Biochemist: Which surface of the quinol monooxygenase YgiN does this nanobody cover?

The target sequence is: MIKVVAHNFVRDGCLSEFLAVVKTLVEETNSLDPGCLSYAMYQDLSDPLRVTCIEEWASEETMNSHLKSAHFRKSVEDLLPYCAKPTEASLYKKLF

The starting nanobody sequence is: EVQLVESGGGLVQAGGSLRLSCVASGITDDRDFLAWYRQPPGNERDWVATISERSTKYADSVKGRFTVSRDNAKNTLYLQMNSLEPEDTATYYCWDIIYNIWGQGTLVTVSS

Predicted starting complex, target first:
């Protein structure tokens, strides 16, 4: 089981465009990706331009299949112009 | 292990051209989704261009001046930079977006 925390840094003035793309991404990931246990976007309470995806995958294999999917790759293509800097992601295994 | 290595940077006068290369070594399958980023001195890395199997896209600041292309036989991504301006001065990075793999960077200095 893999937990992912992916921080996105949205470009000022681009929040609406960013959110429209990631809303579709969340919907498609939950409906199309086997092994997706949890996939949701969260807005930082202090900085509305910080939008974080928190994910849980049954295995590294299921997570890698998501990264190769057409819907993920399309969403990433569409998001990059709206980001102020590259996404920062960390992967975790559950200890407890 | 996969590495990305950029080359082709250097000092050029405003109005000049450079062609950057990014060579992928230790290839894993599905390395067809790559981007160029640049980091001006004292600033964050900023998106320049993306190439995927579906499209190419460019930042507004470089559109019409820069062209990204790929030679899959050589596992090489190119960035052709024309009509260079001093504001294009930066370290240029190649990035595999999906697996979060960065090259070491190649410095481009555009003098006025």
């Amino acid at each position: 089981m893999i937990k992912v925390v992916a921080h996105n840094f949205v470009r000022d003035g681009c929040l609406s465009e960013f959110l429209a793309v990631v809303k579709t991404l969340v919907e498609e990931t939950n409906s199309l990706d086997p092994g997706c246990l949890s996939y949701a976007m969260y807005q930082d309470l202090s900085d509305p331009l910080r939008v974080t995806c928190i994910e849980e995958w049954a295995s590294e294999e299921t997570m890698n299949s998501h990264l190769k999917s057409a819907h993920f790759r399309k969403s990433v293509e569409d998001l990059l112009p709206y980001c102020a800097k590259p996404t920062e992601a960390s992967l975790y295994k559950k200890l407890f | 292990e996969v590495q990305l290595v950029e080359s082709g940077g250097g000092l050029v006068q405003a109005g000049g051209s450079l062609r950057l290369s990014c060579v992928a070594s230790g290839i894993t399958d599905d390395r067809d989704f790559l981007a160029w980023y640049r980091q001006p001195p004292g600033n964050e890395r900023d998106w320049v261009a993306t190439i995927s199997e579906r499209s190419t896209k460019y930042a507004d600041s470089v559109k019409g001046r820069f062209t990204v292309s790929r030679d899959n036989a050589k596992n090489t991504l190119y960035l052709q930079m024309n009509s260079l301006e001093p504001e294009d001065t930066a370290t240029y990075y190649c990035w595999d977006i999906i697996y979060n793999i960065w090259g070491q960077g190649t410095l481009v200095t555009v003098s006025s």

Structural biologist: It covers a helical stretch and nearby loops. The target's helical part mixes hydrophobic L67, F72, V76, L80 and P81 with charged R73, E77 and D78, while its loops supply R11, K85 and P86. Numbering runs sequentially along each chain, with no antibody scheme. All structures and outcomes here are computed, not measured in experiments.

Biochemist: The binder's F33, in CDR1, rests against target R73, V76 and E77. Is F33R likely to hurt the interaction?

Structural biologist: Yes, the prediction is much worse, so the starting design remains the parent, the best so far on which each change is made. No reliable pose emerges, though arginine plausibly suits neither hydrophobic V76 nor positive R73.

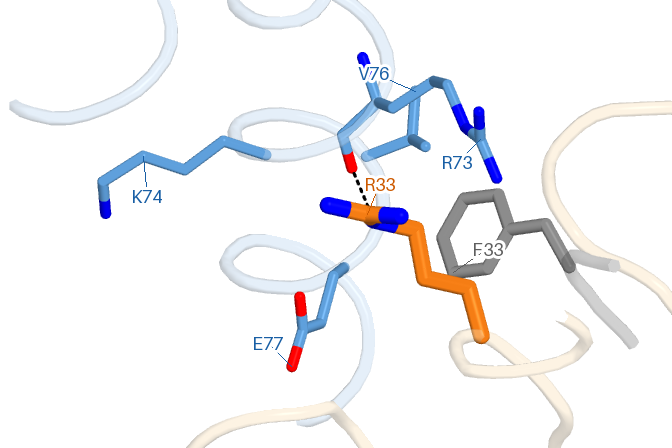
F33R is shown with the old side chain gray, the new one orange, and target R73, K74, V76 and E77 blue. Here and below, any dashes link polar atoms that lie close in one sampled model; the description keeps to bonds found in a majority of the models.

Biochemist: In CDR2, K57 forms a salt bridge with target D78. Should K57R keep, gain or lose binding?

Structural biologist: It is likely to gain, and this design becomes the parent. The pose shifts, laying R57 against target L80 and P81. Binder D30 gains a backbone hydrogen bond to target R73, and framework W47 replaces Y37 and E44 against target K85 and P86. With so much moving, no single contact explains the gain.

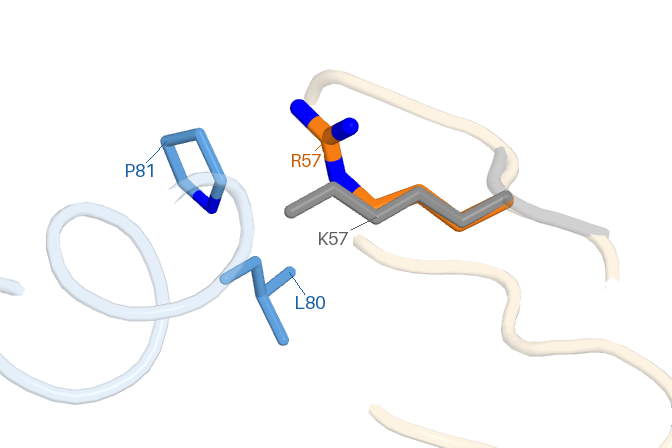
K57R is shown near target L80 and P81, with the old binder laid onto the new pose.

Biochemist: E53 in CDR2 makes a backbone hydrogen bond to target E77, with their negative charges close together. Is E53L expected to increase affinity?

Structural biologist: No, essentially no change is expected, and the parent stays. Leucine keeps that bond and removes the like charge, while binder D30 loses its backbone bond to target R73. Either the repulsion costs little or the effects cancel.

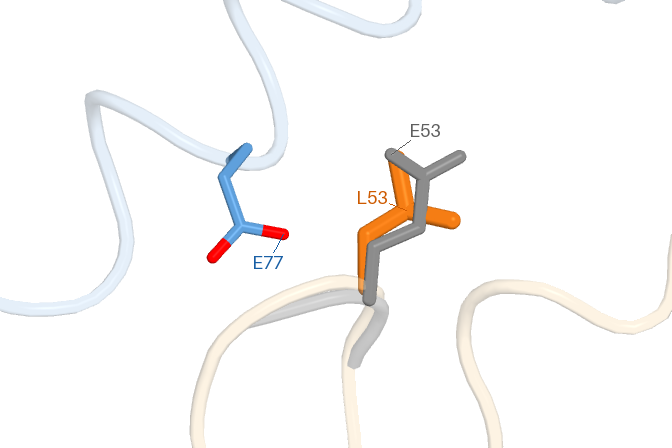
E53L is shown beside target E77.

Biochemist: The parent's R57 lies against target L80 and P81. What does R57P do to affinity?

Structural biologist: It lowers predicted affinity sharply. Proline only grazes L80, and despite new contacts elsewhere, binder I98 loses target F72 and V76. Proline probably lacks the reach and charge useful here, and may also constrain the backbone.

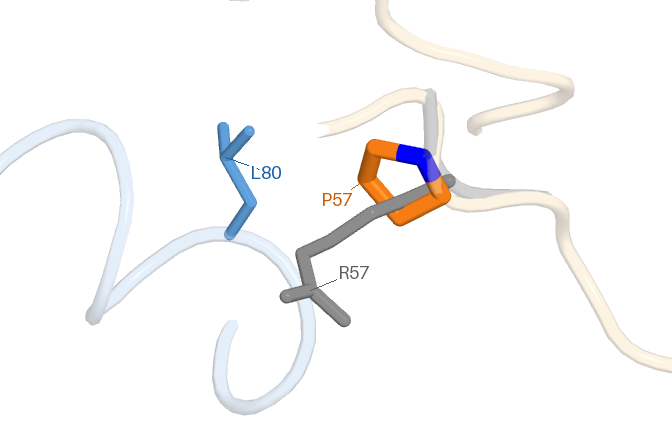
R57P is shown near target L80, with the old binder laid onto the new pose.

Biochemist: Y99 in CDR3 touches target L67. How does Y99R change affinity?

Structural biologist: It probably lowers it greatly. Arginine finds no stable partner, binder D30 loses its bonds to target R73, and binder I98 leaves target V76. The aromatic ring seems a better neighbour for hydrophobic L67.

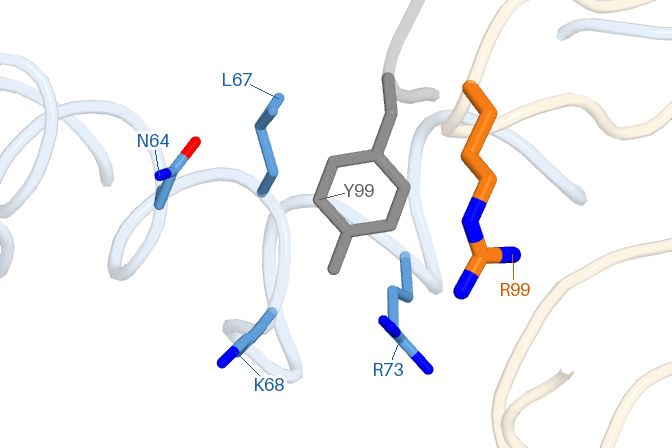
Y99R is shown with target N64, L67, K68 and R73.

Biochemist: Does Y99T, putting a small neutral residue in place of that ring on target L67, outperform the parent?

Structural biologist: No, it is predicted to fall far short. Threonine also makes no lasting contact, the pose shifts, and binder D30 loses its salt bridge to target R73. Both replacements give up L67, which suggests that losing the ring matters more than adding a charge.

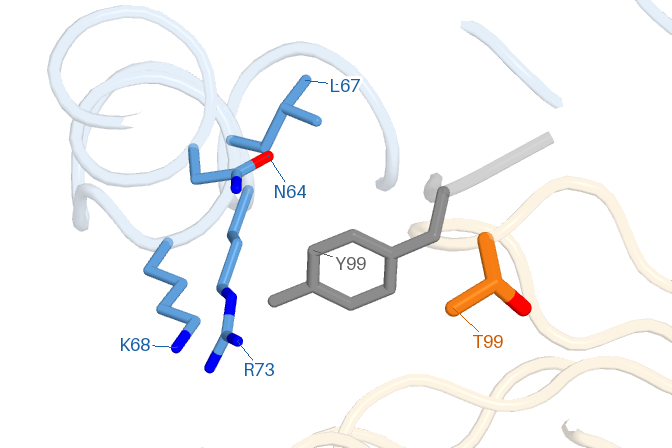
Y99T is shown with target N64, L67, K68 and R73.

Biochemist: D30 in CDR1 meets target R73 through packing, a backbone hydrogen bond and a salt bridge. Is D30T likely to hurt?

Structural biologist: Yes, it likely does. Threonine has no steady hold on the target, and binder I97 loses target P86 as Y37 gains it. A negative charge beside R73 appears useful.

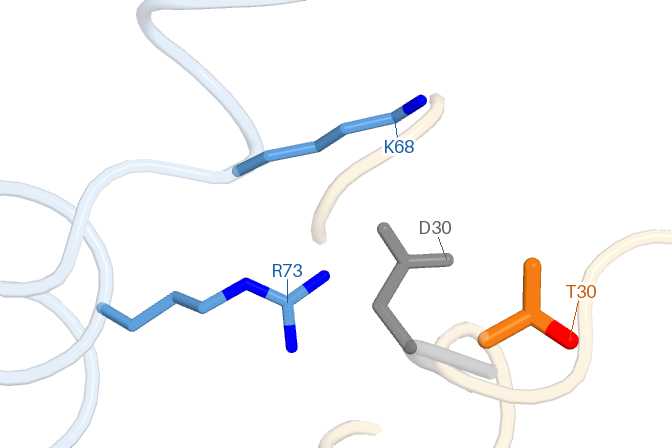
D30T is shown with target K68 and R73.

Biochemist: In the parent, I97 of CDR3 sits against target P86. Would I97H keep, gain or lose binding?

Structural biologist: It is likely to lose a great deal. Histidine meets target V76 in a shifted pose, where binder W47 leaves target K85 and P86, and binder R54 leaves target E77. A flat, polar ring may fit this nonpolar spot less well than isoleucine.

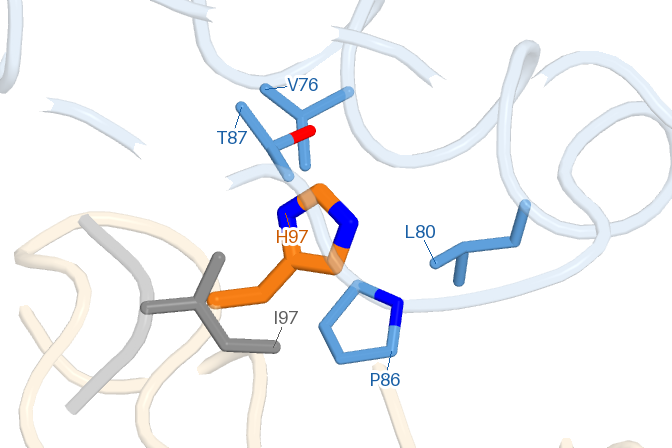
I97H is shown with target V76, L80, P86 and T87.

Biochemist: Binder F33 now touches target R73, V76, E77 and L80. Is F33L expected to increase affinity?

Structural biologist: Yes, an increase is expected, and the new parent carries F33L with K57R. Leucine keeps R73, V76 and E77 but releases L80. The pose shifts: binder Y37 regains target P86 and binder E44 its salt bridge to target K85, while W47 leaves both and D30 loses its backbone bond. A smaller hydrophobic side chain may let the framework settle better.

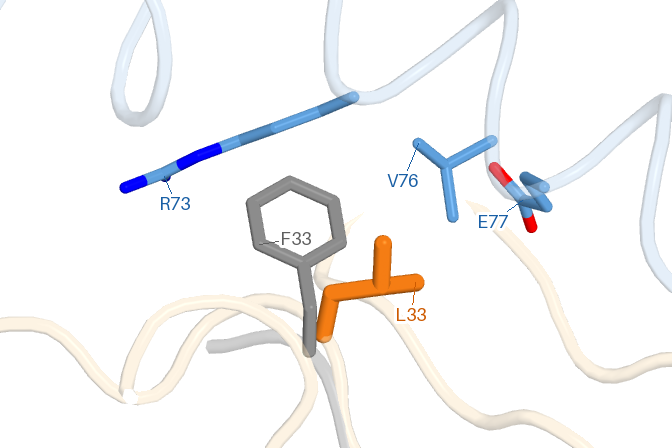
F33L is shown with target R73, V76 and E77, with the old binder laid onto the new pose.

Biochemist: S55 in CDR2 hydrogen-bonds to target E77. What does S55L do to affinity?

Structural biologist: It lowers modelled affinity steeply. Leucine merely brushes E77, and its side chain cannot donate a hydrogen bond. Binder Y99 gains a bond to target R73, but framework E44 and R45 lose target K85 and P86. The missing hydroxyl and lost loop contacts probably both contribute.

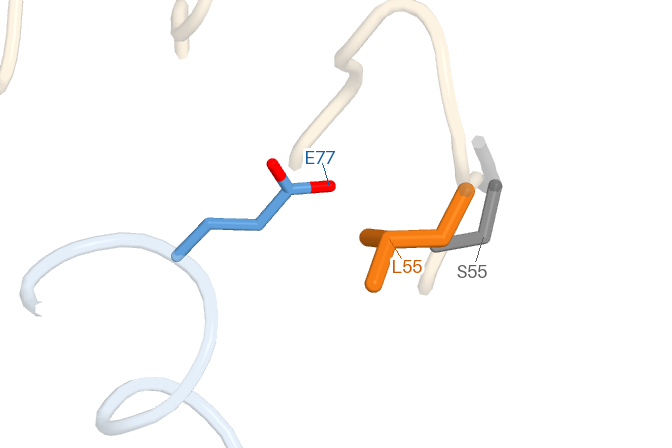
S55L is shown beside target E77, with the old binder laid onto the new pose.

Biochemist: I98 in CDR3 nestles against target L67, F72 and R73. How does I98W change affinity?

Structural biologist: It probably lowers it a lot. Tryptophan keeps F72 and R73 but trades L67 for V76, and binder R57 loses its salt bridge to target E77. The extra bulk may disturb the fit well beyond its own site.

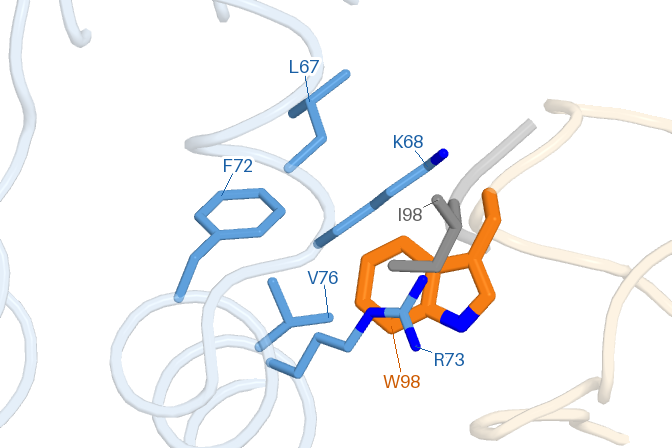
I98W is shown with target L67, K68, F72, R73 and V76.

Biochemist: In this parent, R57 lies against target E77 and D78 and forms salt bridges with both. Does R57V outperform it?

Structural biologist: No, it is predicted to do far worse. Valine touches target L80 instead, and the shifted pose costs contacts made by binder L33, Y37 and E44. A short, neutral side chain apparently cannot replace the charge pairing.

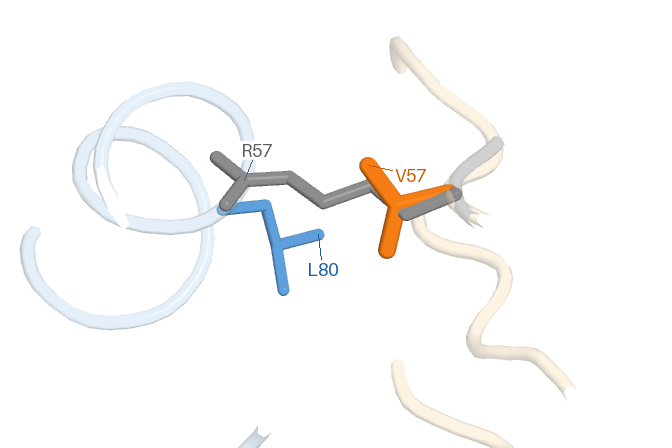
R57V is shown near target L80, with the old binder laid onto the new pose.

Biochemist: D32 in CDR1 has a salt bridge to target R73. Is D32K likely to hurt?

Structural biologist: Yes, it likely weakens binding. Lysine has no stable target contact, and the other contacts stay put. That points to the lost salt bridge, perhaps with added repulsion from R73.

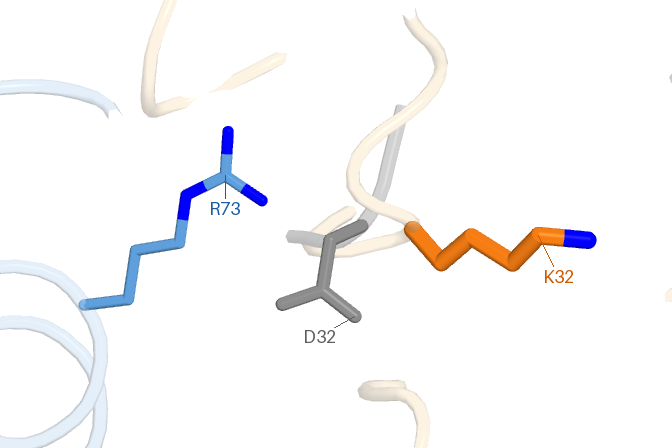
D32K is shown beside target R73.

Biochemist: R57L puts leucine where the binder's arginine pairs with target E77 and D78. Should it keep, gain or lose binding?

Structural biologist: It is likely to lose heavily. Like valine, leucine settles on target L80, with a similar rearrangement elsewhere. A larger hydrophobic group seems no substitute for a long, positive side chain.

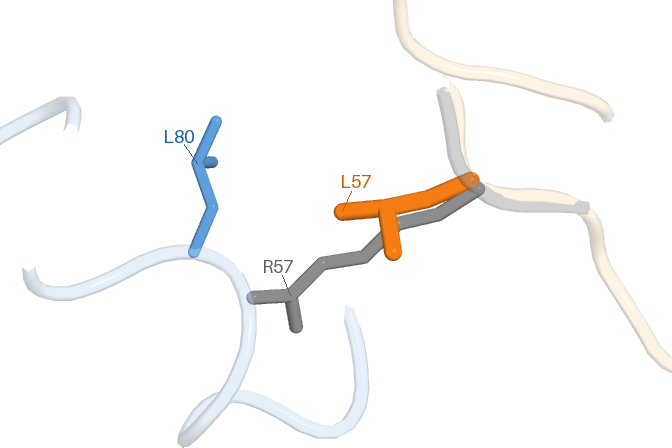
R57L is shown near target L80, with the old binder laid onto the new pose.

Biochemist: S52 in CDR2 hydrogen-bonds to target E77. Is S52T expected to increase affinity?

Structural biologist: No, a decrease is expected. Threonine keeps the bond and adds packing against E77, so the contacts do not explain the loss.

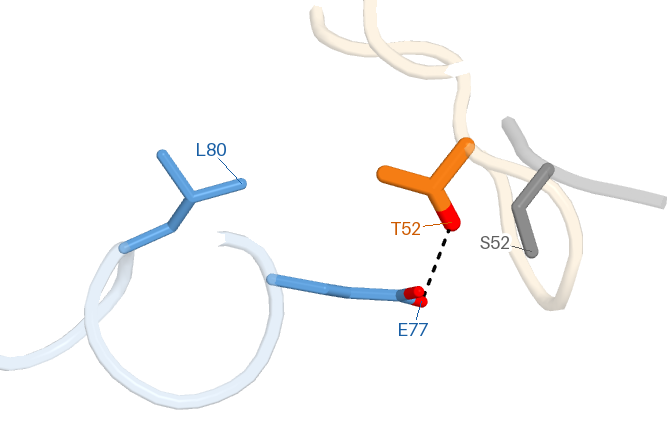
S52T is shown with target E77 and L80.

Biochemist: Binder L33 rests on target R73, V76 and E77. What does L33T do to affinity?

Structural biologist: It lowers predicted affinity greatly. Threonine only skims R73. Binder D29 replaces D30 in a salt bridge to that arginine, and binder W95 loses target P86. Threonine is probably too short and polar to cover this patch.

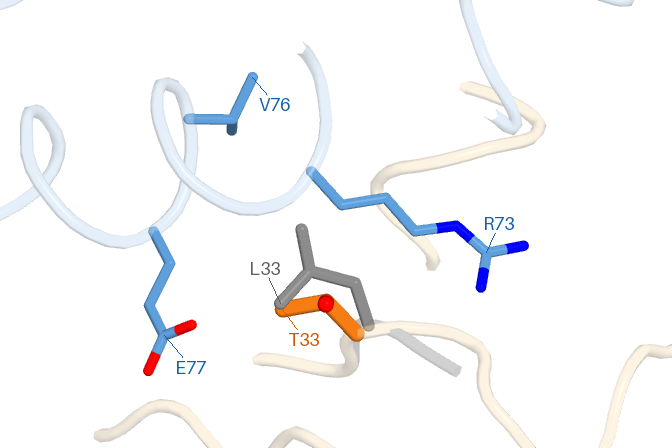
L33T is shown with target R73, V76 and E77.

Biochemist: Which design is best overall?

Structural biologist: The one carrying K57R and F33L. It is predicted to bind far better than the start, although confidence in its modelled interface is moderate.

Its sequence is: EVQLVESGGGLVQAGGSLRLSCVASGITDDRDLLAWYRQPPGNERDWVATISERSTRYADSVKGRFTVSRDNAKNTLYLQMNSLEPEDTATYYCWDIIYNIWGQGTLVTVSS

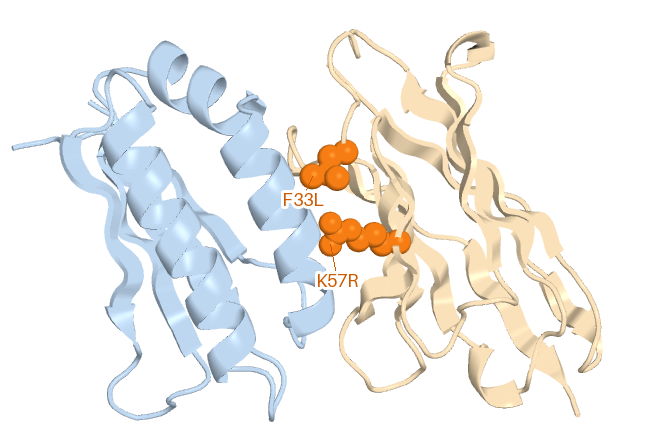
The whole final complex is shown with the target pale blue, the binder pale orange, and the changed side chains L33 and R57 as orange spheres.

Biochemist: What does this target want from a binder?

Structural biologist: The predictions favor matched charges around closely fitted hydrophobic contacts. Target R73 pairs with acidic binder residues at 30 and 32, while target E77 and D78 suit arginine at 57. Small hydrogen-bond donors, the serines at binder 52 and 55, also serve E77.

For packing, they favor leucine at binder 33, isoleucines at 97 and 98, and tyrosine at 99, around target L67, F72 and V76. Binder W47 covers target L80 and P81, binder Y37, R45, W95 and W102 surround target P86, and binder E44 and D46 pair with target K85 and R11, though no change tests those positions.

The predictions argue against removing the acids facing R73, putting proline or hydrophobic residues at 57, enlarging either serine, adding bulk at 98, replacing the ring at 99, or making 33 or 97 polar.